# Fitting a nanobody to an acidic surface of a DUF306 protein

The target is a DUF306 domain-containing protein from Leucobacter, and the sequence used here may be a single domain of it. The binder is a nanobody (VHH) of 124 residues.

Target sequence: MDAAEDARDDAAETTIASEVVGTWKAEEAGDVAAELTFESGGALSGSDGCNTLTGRWEADETRIEFDDVAITQKECIGIEPWLGRLDEATLSGDTLTIFDEAETQIGTLHRS

Starting nanobody: EVQLVESGGGVVQPGRSLRLSCAASGFISLSKEMHWVRQAPGKGLEWIGYIRRGGETDYNPSLKSLVTISRDDSTNTLYLQMNSLRAEDTAIYYCAKRPSVRLIGEGGLSFSYWGKGTLVTVSS

The predicted pose of the binder on its target:
Amino acid sequence: MDAAEDARDDAAETTIASEVVGTWKAEEAGDVAAELTFESGGALSGSDGCNTLTGRWEADETRIEFDDVAITQKECIGIEPWLGRLDEATLSGDTLTIFDEAETQIGTLHRS
Amino acid sequence: EVQLVESGGGVVQPGRSLRLSCAASGFISLSKEMHWVRQAPGKGLEWIGYIRRGGETDYNPSLKSLVTISRDDSTNTLYLQMNSLRAEDTAIYYCAKRPSVRLIGEGGLSFSYWGKGTLVTVSS
């Protein structure tokens, strides 16, 4: 943590890695919503609305890549979760766009 | 469309070395983590190892003295180098990509894309 001596940090905050840290949630109607939490050390956790996800993440200048992601296998009948198909993401402002292995957009999450 | 195509298989004498290749199409580049798996006649699938973008590797402990995985991202090609081949190394060799998300509690190997395989026969 900077000691408030100099609050200048513009160069350090231009990377996707610094911007993505935090919790991101889907705007879904109903009782169950998808979410991801990115920790600064590369840990990833979340829920697809039914099952929990754990894993890791890395970012470069353009993309976020998910790594070693595992998901639980509860049955949630009547729900069609999508976050469990994640492979990569891109960040634009407060919108995190999630893609599957085929580079098809599967949903979006918003900064919480 | 994703396709994986293995090549380089054939008949080799015991004690020789062989390098297999796997070409990926439909990706912008090879996936960040690529695997080799083999299946000997009458046996189940055996995981050989993986390589990640940047060169990180891990291998099946029973095979790690015999194999080396490498990748050339300029040609989108994955390689498996096998040394000191023995008759028990006779198998169909596949390159594969794991699902981006794995299921907790399942104990087997699971892959979302497979090649057609290339046969290696080690025989005098």

Positions count from 1 along these sequences, not by Kabat or IMGT. All structures are predicted, and designs are ranked by a computational score, not by experiment.

The starting design lays its CDR3 loop along a target strand. Binder Arg102 forms backbone-to-backbone hydrogen bonds with target Val69 and Ile71, and binder Ile104 continues the pairing at Ile71 while packing on Ala70, Ile71 and Thr72. Binder Val101 rests on a nonpolar patch made of target Val69, Ile71, Gly84 and Leu86, and binder Leu103 leans on target Gln73.

The surrounding surface is largely acidic. In CDR2, binder Arg52 and Arg53 form salt bridges with target Asp67 and Glu65, respectively. Target Glu101 is met by binder Lys97, Ser100 and Ser112, with Ser100 also reaching target Asp87. In CDR1, binder Glu33 sits near the like charge of target Asp68.

A script chose the edits, applying each to the best design so far. In the close-ups, the old side chain is gray, the new one orange and the target's residues blue.

## CDR1 and the base of CDR3

Trial 1 made I28T in CDR1, where binder Ile28 barely touched target Glu103. The variant ranked better and became the running best.

Thr28 hydrogen bonds to target Glu103 through both side chain and backbone, while binder Ile104 loses a backbone hydrogen bond to target Gln73. Threonine keeps the branched shape of isoleucine but offers a hydroxyl that can donate to a carboxylate. The improvement probably comes from giving this acidic loop a polar partner.

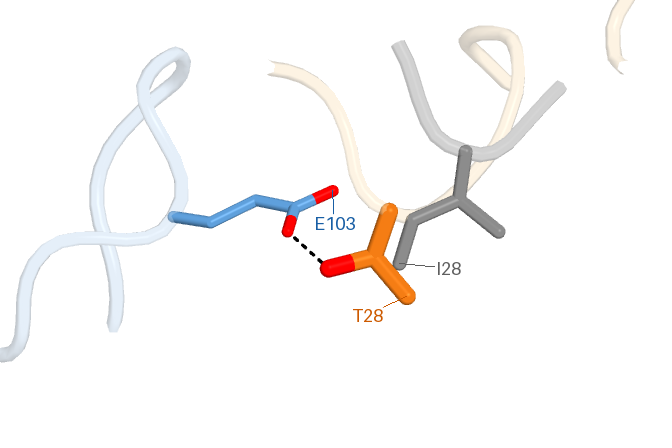
The I28T edit, with target Glu103. In every panel, a dashed line is a polar contact in that particular model; the discussion ignores those that don't recur across predictions.

Trial 2 combined R98Y and P99H at the base of CDR3. Binder Arg98 and Pro99 each only grazed target Glu101. The design ranked worse.

Tyr98 and His99 make equally slight contact, and the differences appear elsewhere. Binder Lys32 loses the salt bridges it had in the running best with target Glu58 and Asp67, and bonds to the backbone of target Phe66 instead. Binder Thr28 trades its backbone hydrogen bond to target Glu103 for packing, and binder Ile104 regains its bond to target Gln73. The base of CDR3 may help position CDR1, though the two edits cannot be judged separately.

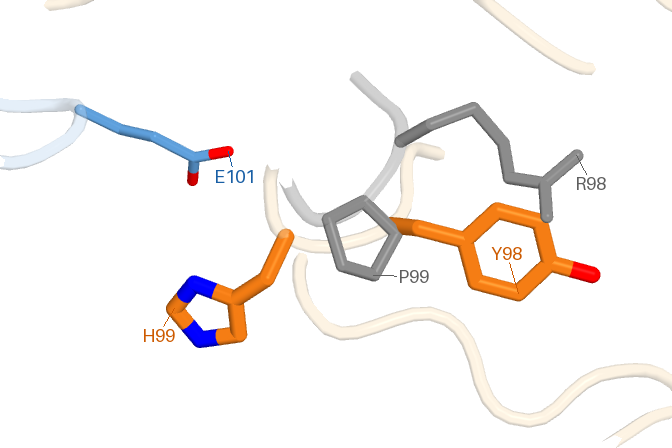
The R98Y and P99H edits, with target Glu101.

Trial 3 made E33S. In the running best, binder Glu33 lay close to target Asp67, placing negative charges side by side. The variant ranked worse.

Ser33 has no steady contact with the target. Binder Ser100 gains a backbone pairing with target Val69 but stops packing on target Glu101, and binder Lys32 loses its salt bridge to target Asp67. Removing a like charge should ease repulsion, so the result suggests that Glu33 does something else of value, perhaps organizing the nanobody's own loops.

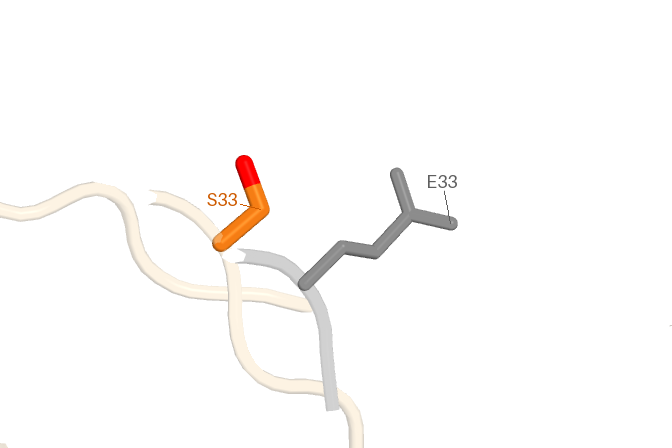
The E33S edit, with no target residue close enough to be drawn.

Trial 4 made S31F, putting an aromatic ring where binder Ser31 had no steady target contact. It ranked about the same, and the running best was kept.

Phe31 just brushes target Glu101, and binder Ile104 recovers its backbone hydrogen bond to target Gln73. The larger side chain can apparently reach the target, but a plain hydrocarbon ring probably has little to offer a glutamate.

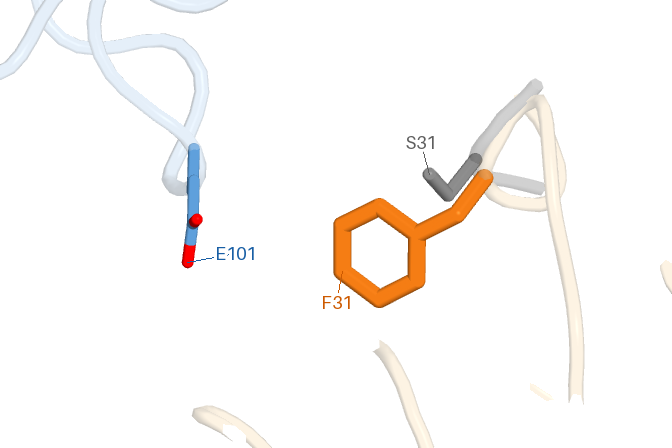
The S31F edit, with target Glu101.

## The acidic patch around target Asp67

Trial 5 paired K32R with L103P. Binder Lys32 formed salt bridges with target Glu58 and Asp67 and packed on Glu65, while binder Leu103 packed on target Gln73. The pair ranked better and was carried forward.

Arg32 keeps the salt bridges and now packs against target Glu58 and Asp67 as well as Glu65. Pro103 still rests on target Gln73. Binder Thr28 adds packing on target Glu103, and binder Ser100 pairs with the backbone of target Val69. Target Glu101, however, loses its salt bridge with binder Lys97 and its packing with Ser100.

Arginine's broad guanidinium group suits a cluster of carboxylates, and proline could stiffen CDR3 between residues that pair with the target strand. Either might explain the result, since neither edit was tried alone.

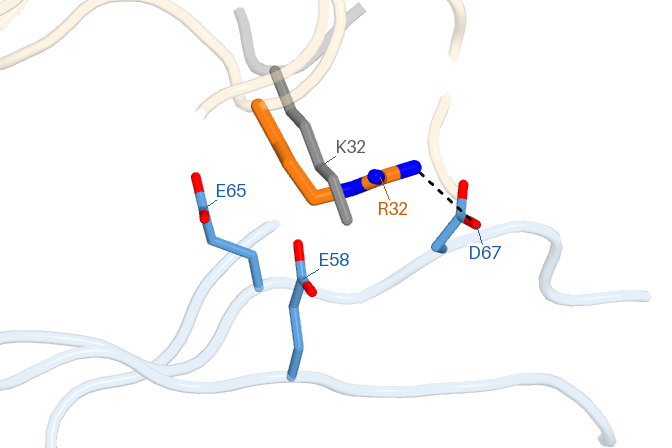
The K32R edit, with target Glu58, Glu65 and Asp67.

Trial 6 applied E33S with arginine now next door. Binder Glu33 was still near target Asp67. The design ranked worse.

Ser33 barely touches that aspartate. Binder Lys97 recovers its salt bridge with target Glu101, but binder Val2 no longer packs on target Ala102, nor binder Phe27 and Thr28 on target Glu103. Losses away from the edited residue fit the idea that Glu33 influences how CDR1 is presented.

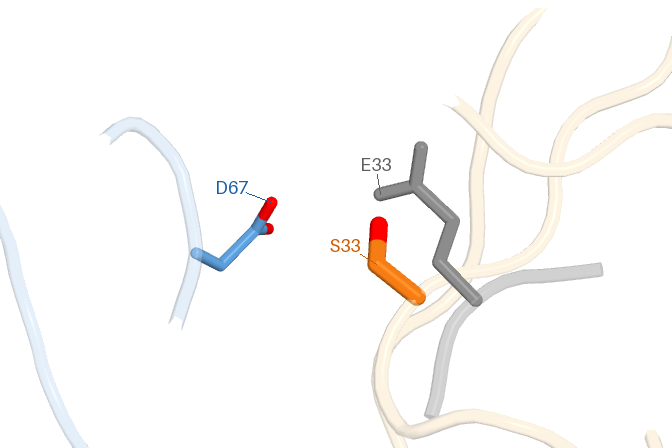
The E33S edit, with target Asp67.

## CDR3 and the target strand

Trial 7 introduced V101D and R102D. Binder Val101 packed on target Val69, Ile71, Gly84 and Leu86, and the backbone of binder Arg102 paired with the target strand. The variant ranked far worse.

No confident pose was predicted, so there are no new contacts to describe. Aspartate at binder position 101 would press a charge against a nonpolar patch, and together the edits make the loop much more negative opposite an acidic target. Both are plausible costs, and this trial does not separate them.

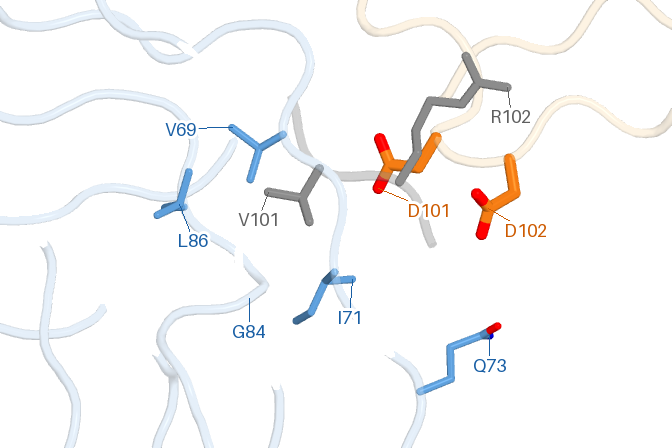
The V101D and R102D variant laid onto the earlier design's pose, with target Val69, Ile71, Gln73, Gly84 and Leu86.

Trial 8 made P99S on its own. Binder Pro99 had only a glancing contact with target Glu101. The design ranked far worse.

Ser99 touches that glutamate just as lightly. Farther off, binder Val2 and Phe27 lose their packing on target Ala102 and Glu103, and binder Ser29 loses a hydrogen bond to target Arg63. Proline restricts the backbone, so it may hold CDR3 in a shape that lets the rest of the nanobody settle on the target. A residue can matter greatly to the ranking while touching very little.

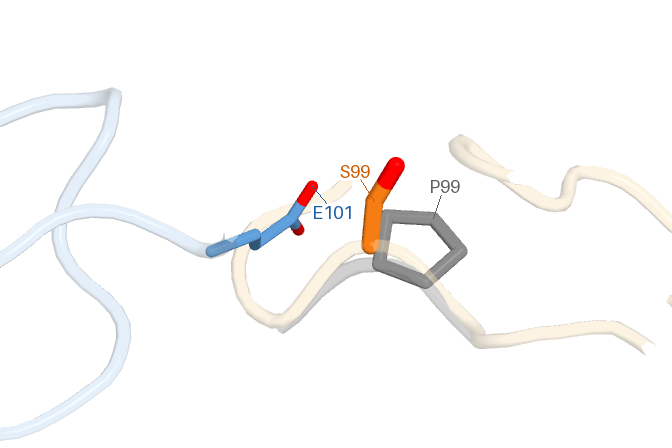
The P99S edit, with target Glu101.

Trial 9 made P99N, replacing the same lightly touching proline with an amide side chain. It ranked worse.

Asn99 does pack on target Glu101. Binder Lys97 gains a salt bridge to that glutamate but loses its packing there and its salt bridge to target Asp87, and binder Ser112 loses its hydrogen bond to Glu101. The added contact seems not to make up for the disturbed polar network and the missing proline ring.

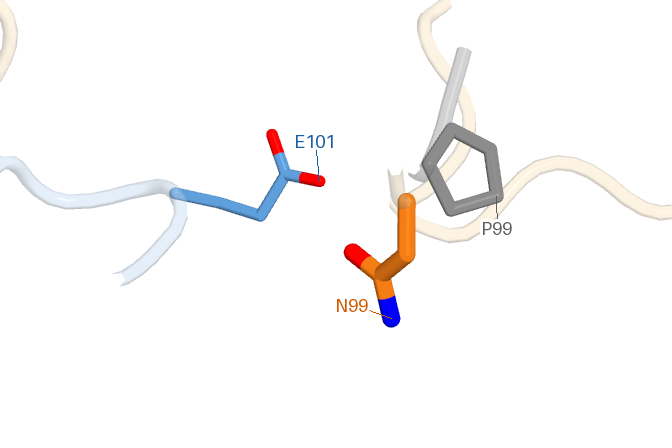
The P99N edit, with target Glu101.

## Around target Glu101 and the nonpolar patch

Trial 10 combined S31F with S112A. Binder Ser31 had no steady target contact, whereas binder Ser112 hydrogen bonded to target Glu101. The combination ranked worse.

Neither Phe31 nor Ala112 holds a steady contact. Binder Arg32 adds a salt bridge to target Glu65, and binder Thr28 stops packing on target Glu103. The lost hydroxyl of Ser112 is the likelier cause, because S31F alone was roughly neutral, although that comparison was made on an earlier design.

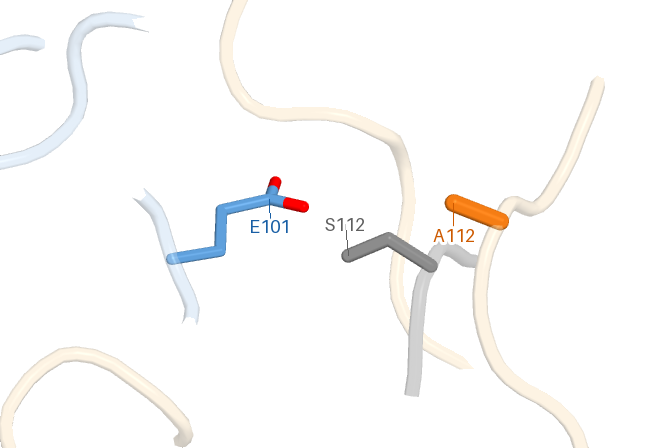
The S112A edit, with target Glu101.

Trial 11 made S31Y, again replacing the binder serine that had no steady partner on the target. The variant ranked better and became the running best.

Tyr31 packs on target Glu101 and hydrogen bonds to its backbone. Phenylalanine here had managed a slight touch at most, and tyrosine differs from it only by a hydroxyl. The ring probably supplies the reach while the hydroxyl fixes it in place, though the two were never compared in otherwise identical designs.

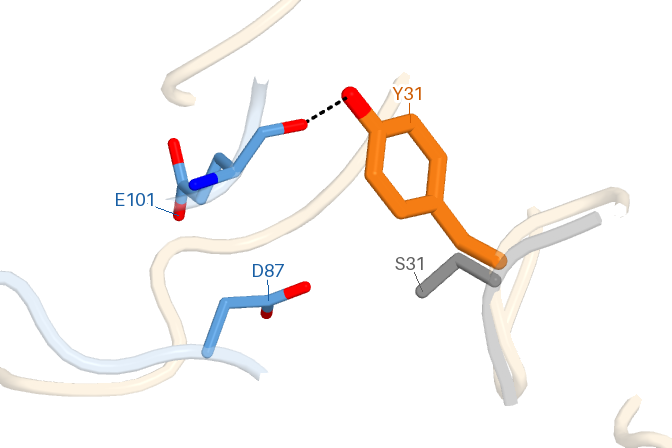
The S31Y edit, with target Asp87 and Glu101.

Trial 12 paired P99A with V101F. Binder Pro99 barely met target Glu101, while binder Val101 occupied the nonpolar patch. The design ranked far worse.

It had no confident pose, so contacts cannot explain the result. Phenylalanine is nonpolar but may be too bulky for a site that accommodates valine. Other replacements of Pro99 also lowered the rank, however, so the fall cannot be assigned to the larger ring.

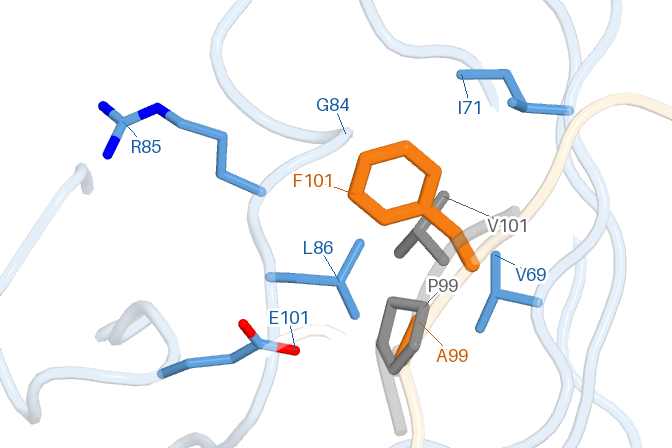
The P99A and V101F edits, with target Val69, Ile71, Gly84, Arg85, Leu86 and Glu101.

## Across the three binding loops

Trial 13 made E33S in the design carrying Tyr31. Binder Glu33 remained close to the like charge of target Asp67. The variant ranked worse.

Ser33 makes no steady contact, and binder Arg52 gains a salt bridge with target Asp67. These changes look favorable and do not explain the ranking. Serine has now ranked below glutamate in three backgrounds, which is better evidence than the look of a single charge pair, even though a structural role for Glu33 remains a guess.

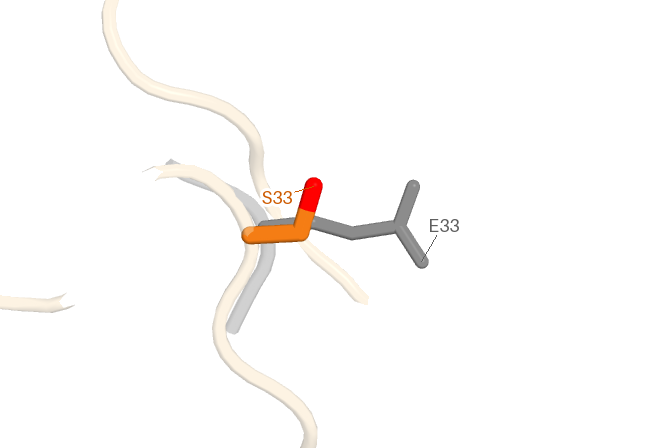
The E33S edit, with no target residue near enough to be drawn.

Trial 14 combined R53S and R102Q. Binder Arg53 formed a salt bridge with target Glu65 while lying near the like charge of target Arg63, and binder Arg102 paired through its backbone with target Val69 and Ile71. The design ranked far worse.

Gln102 preserves the backbone pairing, but Ser53 has no steady contact, and binder Thr28 loses its hydrogen bonds to target Glu103. The missing salt bridge is a natural suspect. Each edit also removes a positive charge facing an acidic protein, so R102Q may contribute even with its contacts intact.

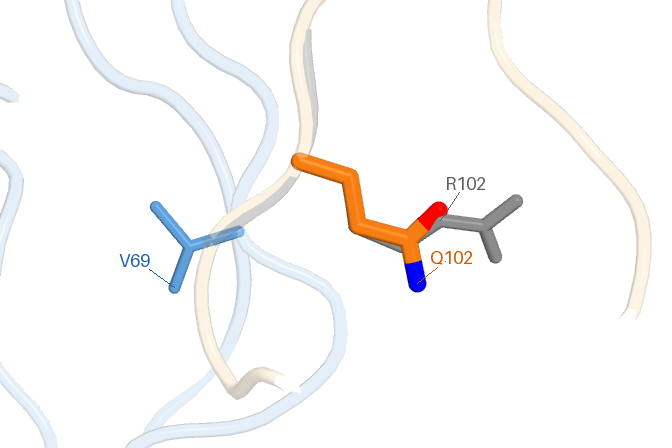
The R102Q edit, with target Val69.

Trial 15 made L30R, adding a positive charge in CDR1 where binder Leu30 had no steady target contact. It ranked worse.

Arg30 finds no steady partner either, and the pose shifts. Binder Thr28 now hydrogen bonds to target Glu65 and loses its backbone bond to target Glu103, which picks one up from binder Glu1. Binder Val2 and Phe27 lose their packing on target Ala102 and Glu103. Leu30 may support the shape of CDR1 from within, and extra positive charge alone was not enough to raise the rank.

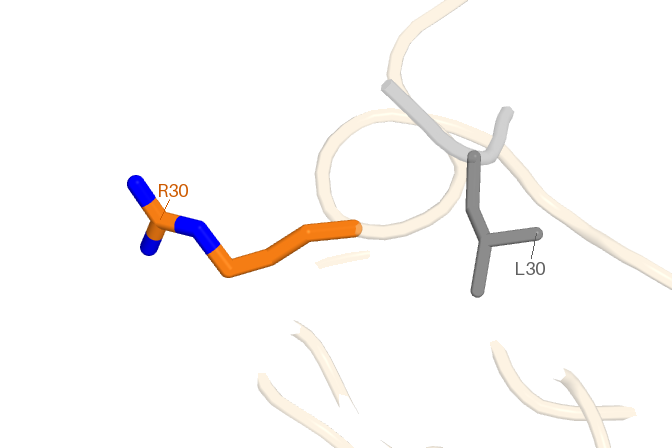
The L30R edit, with the old binder laid onto the new pose and no target residue close enough to be drawn.

Trial 16 made P99S in the design carrying Tyr31, where binder Pro99 still only grazed target Glu101. The variant ranked far worse.

Ser99 has no steady target contact, a change too small to explain so large a fall. The result agrees with the other replacements at this position and again suggests that proline matters through the conformation of CDR3.

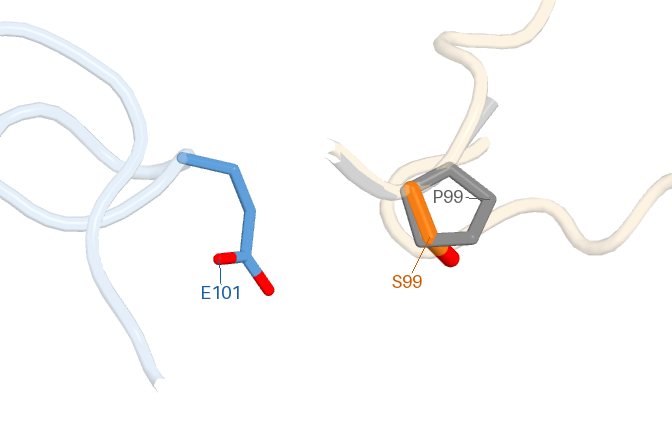
The P99S edit, with target Glu101.

## The whole interface

The best design overall came from trial 11 and carries I28T, S31Y, K32R and L103P. It ranked far better than the start. Its predicted interface is moderately confident, and whether it really binds is unknown.

Final nanobody: EVQLVESGGGVVQPGRSLRLSCAASGFTSLYREMHWVRQAPGKGLEWIGYIRRGGETDYNPSLKSLVTISRDDSTNTLYLQMNSLRAEDTAIYYCAKRPSVRPIGEGGLSFSYWGKGTLVTVSS

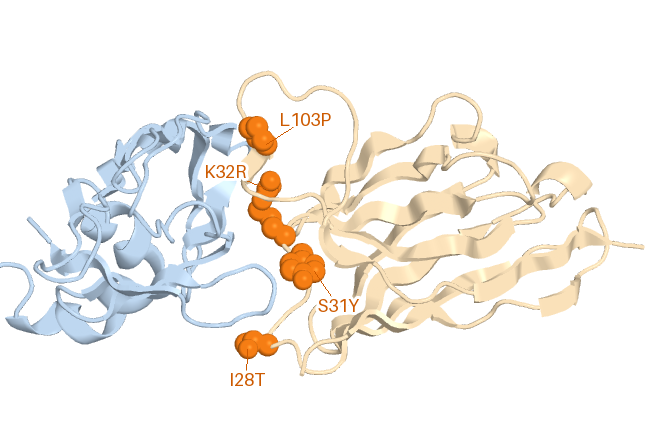
The whole final complex, with the target pale blue, the binder pale orange and the side chains that differ from the start as orange spheres.

The predictions favor a CDR3 that pairs with target Val69 and Ile71 through the backbones of binder Ser100, Arg102 and Ile104. Nonpolar side chains at binder positions 101 and 104 supply the packing, and leucine or proline at 103 can rest on target Gln73.

Around that core, they favor positive charges and hydrogen bond donors placed where they meet the target's acids. Binder Arg32 spans target Glu58 and Asp67, binder Arg53 meets target Glu65, and binder Lys97 bridges target Asp87 and Glu101. Hydroxyl-bearing side chains suit the target's acidic loop, with binder Thr28 at target Glu103 and binder Tyr31 and Ser112 at target Glu101.

The changes to avoid include making the center of CDR3 acidic and removing binder Arg53 and Arg102 together. The predictions also disfavor replacing several residues that look dispensable from their contacts. They prefer binder Leu30 to arginine, Glu33 to serine despite the nearby like charge, and Pro99 to every substitute tried.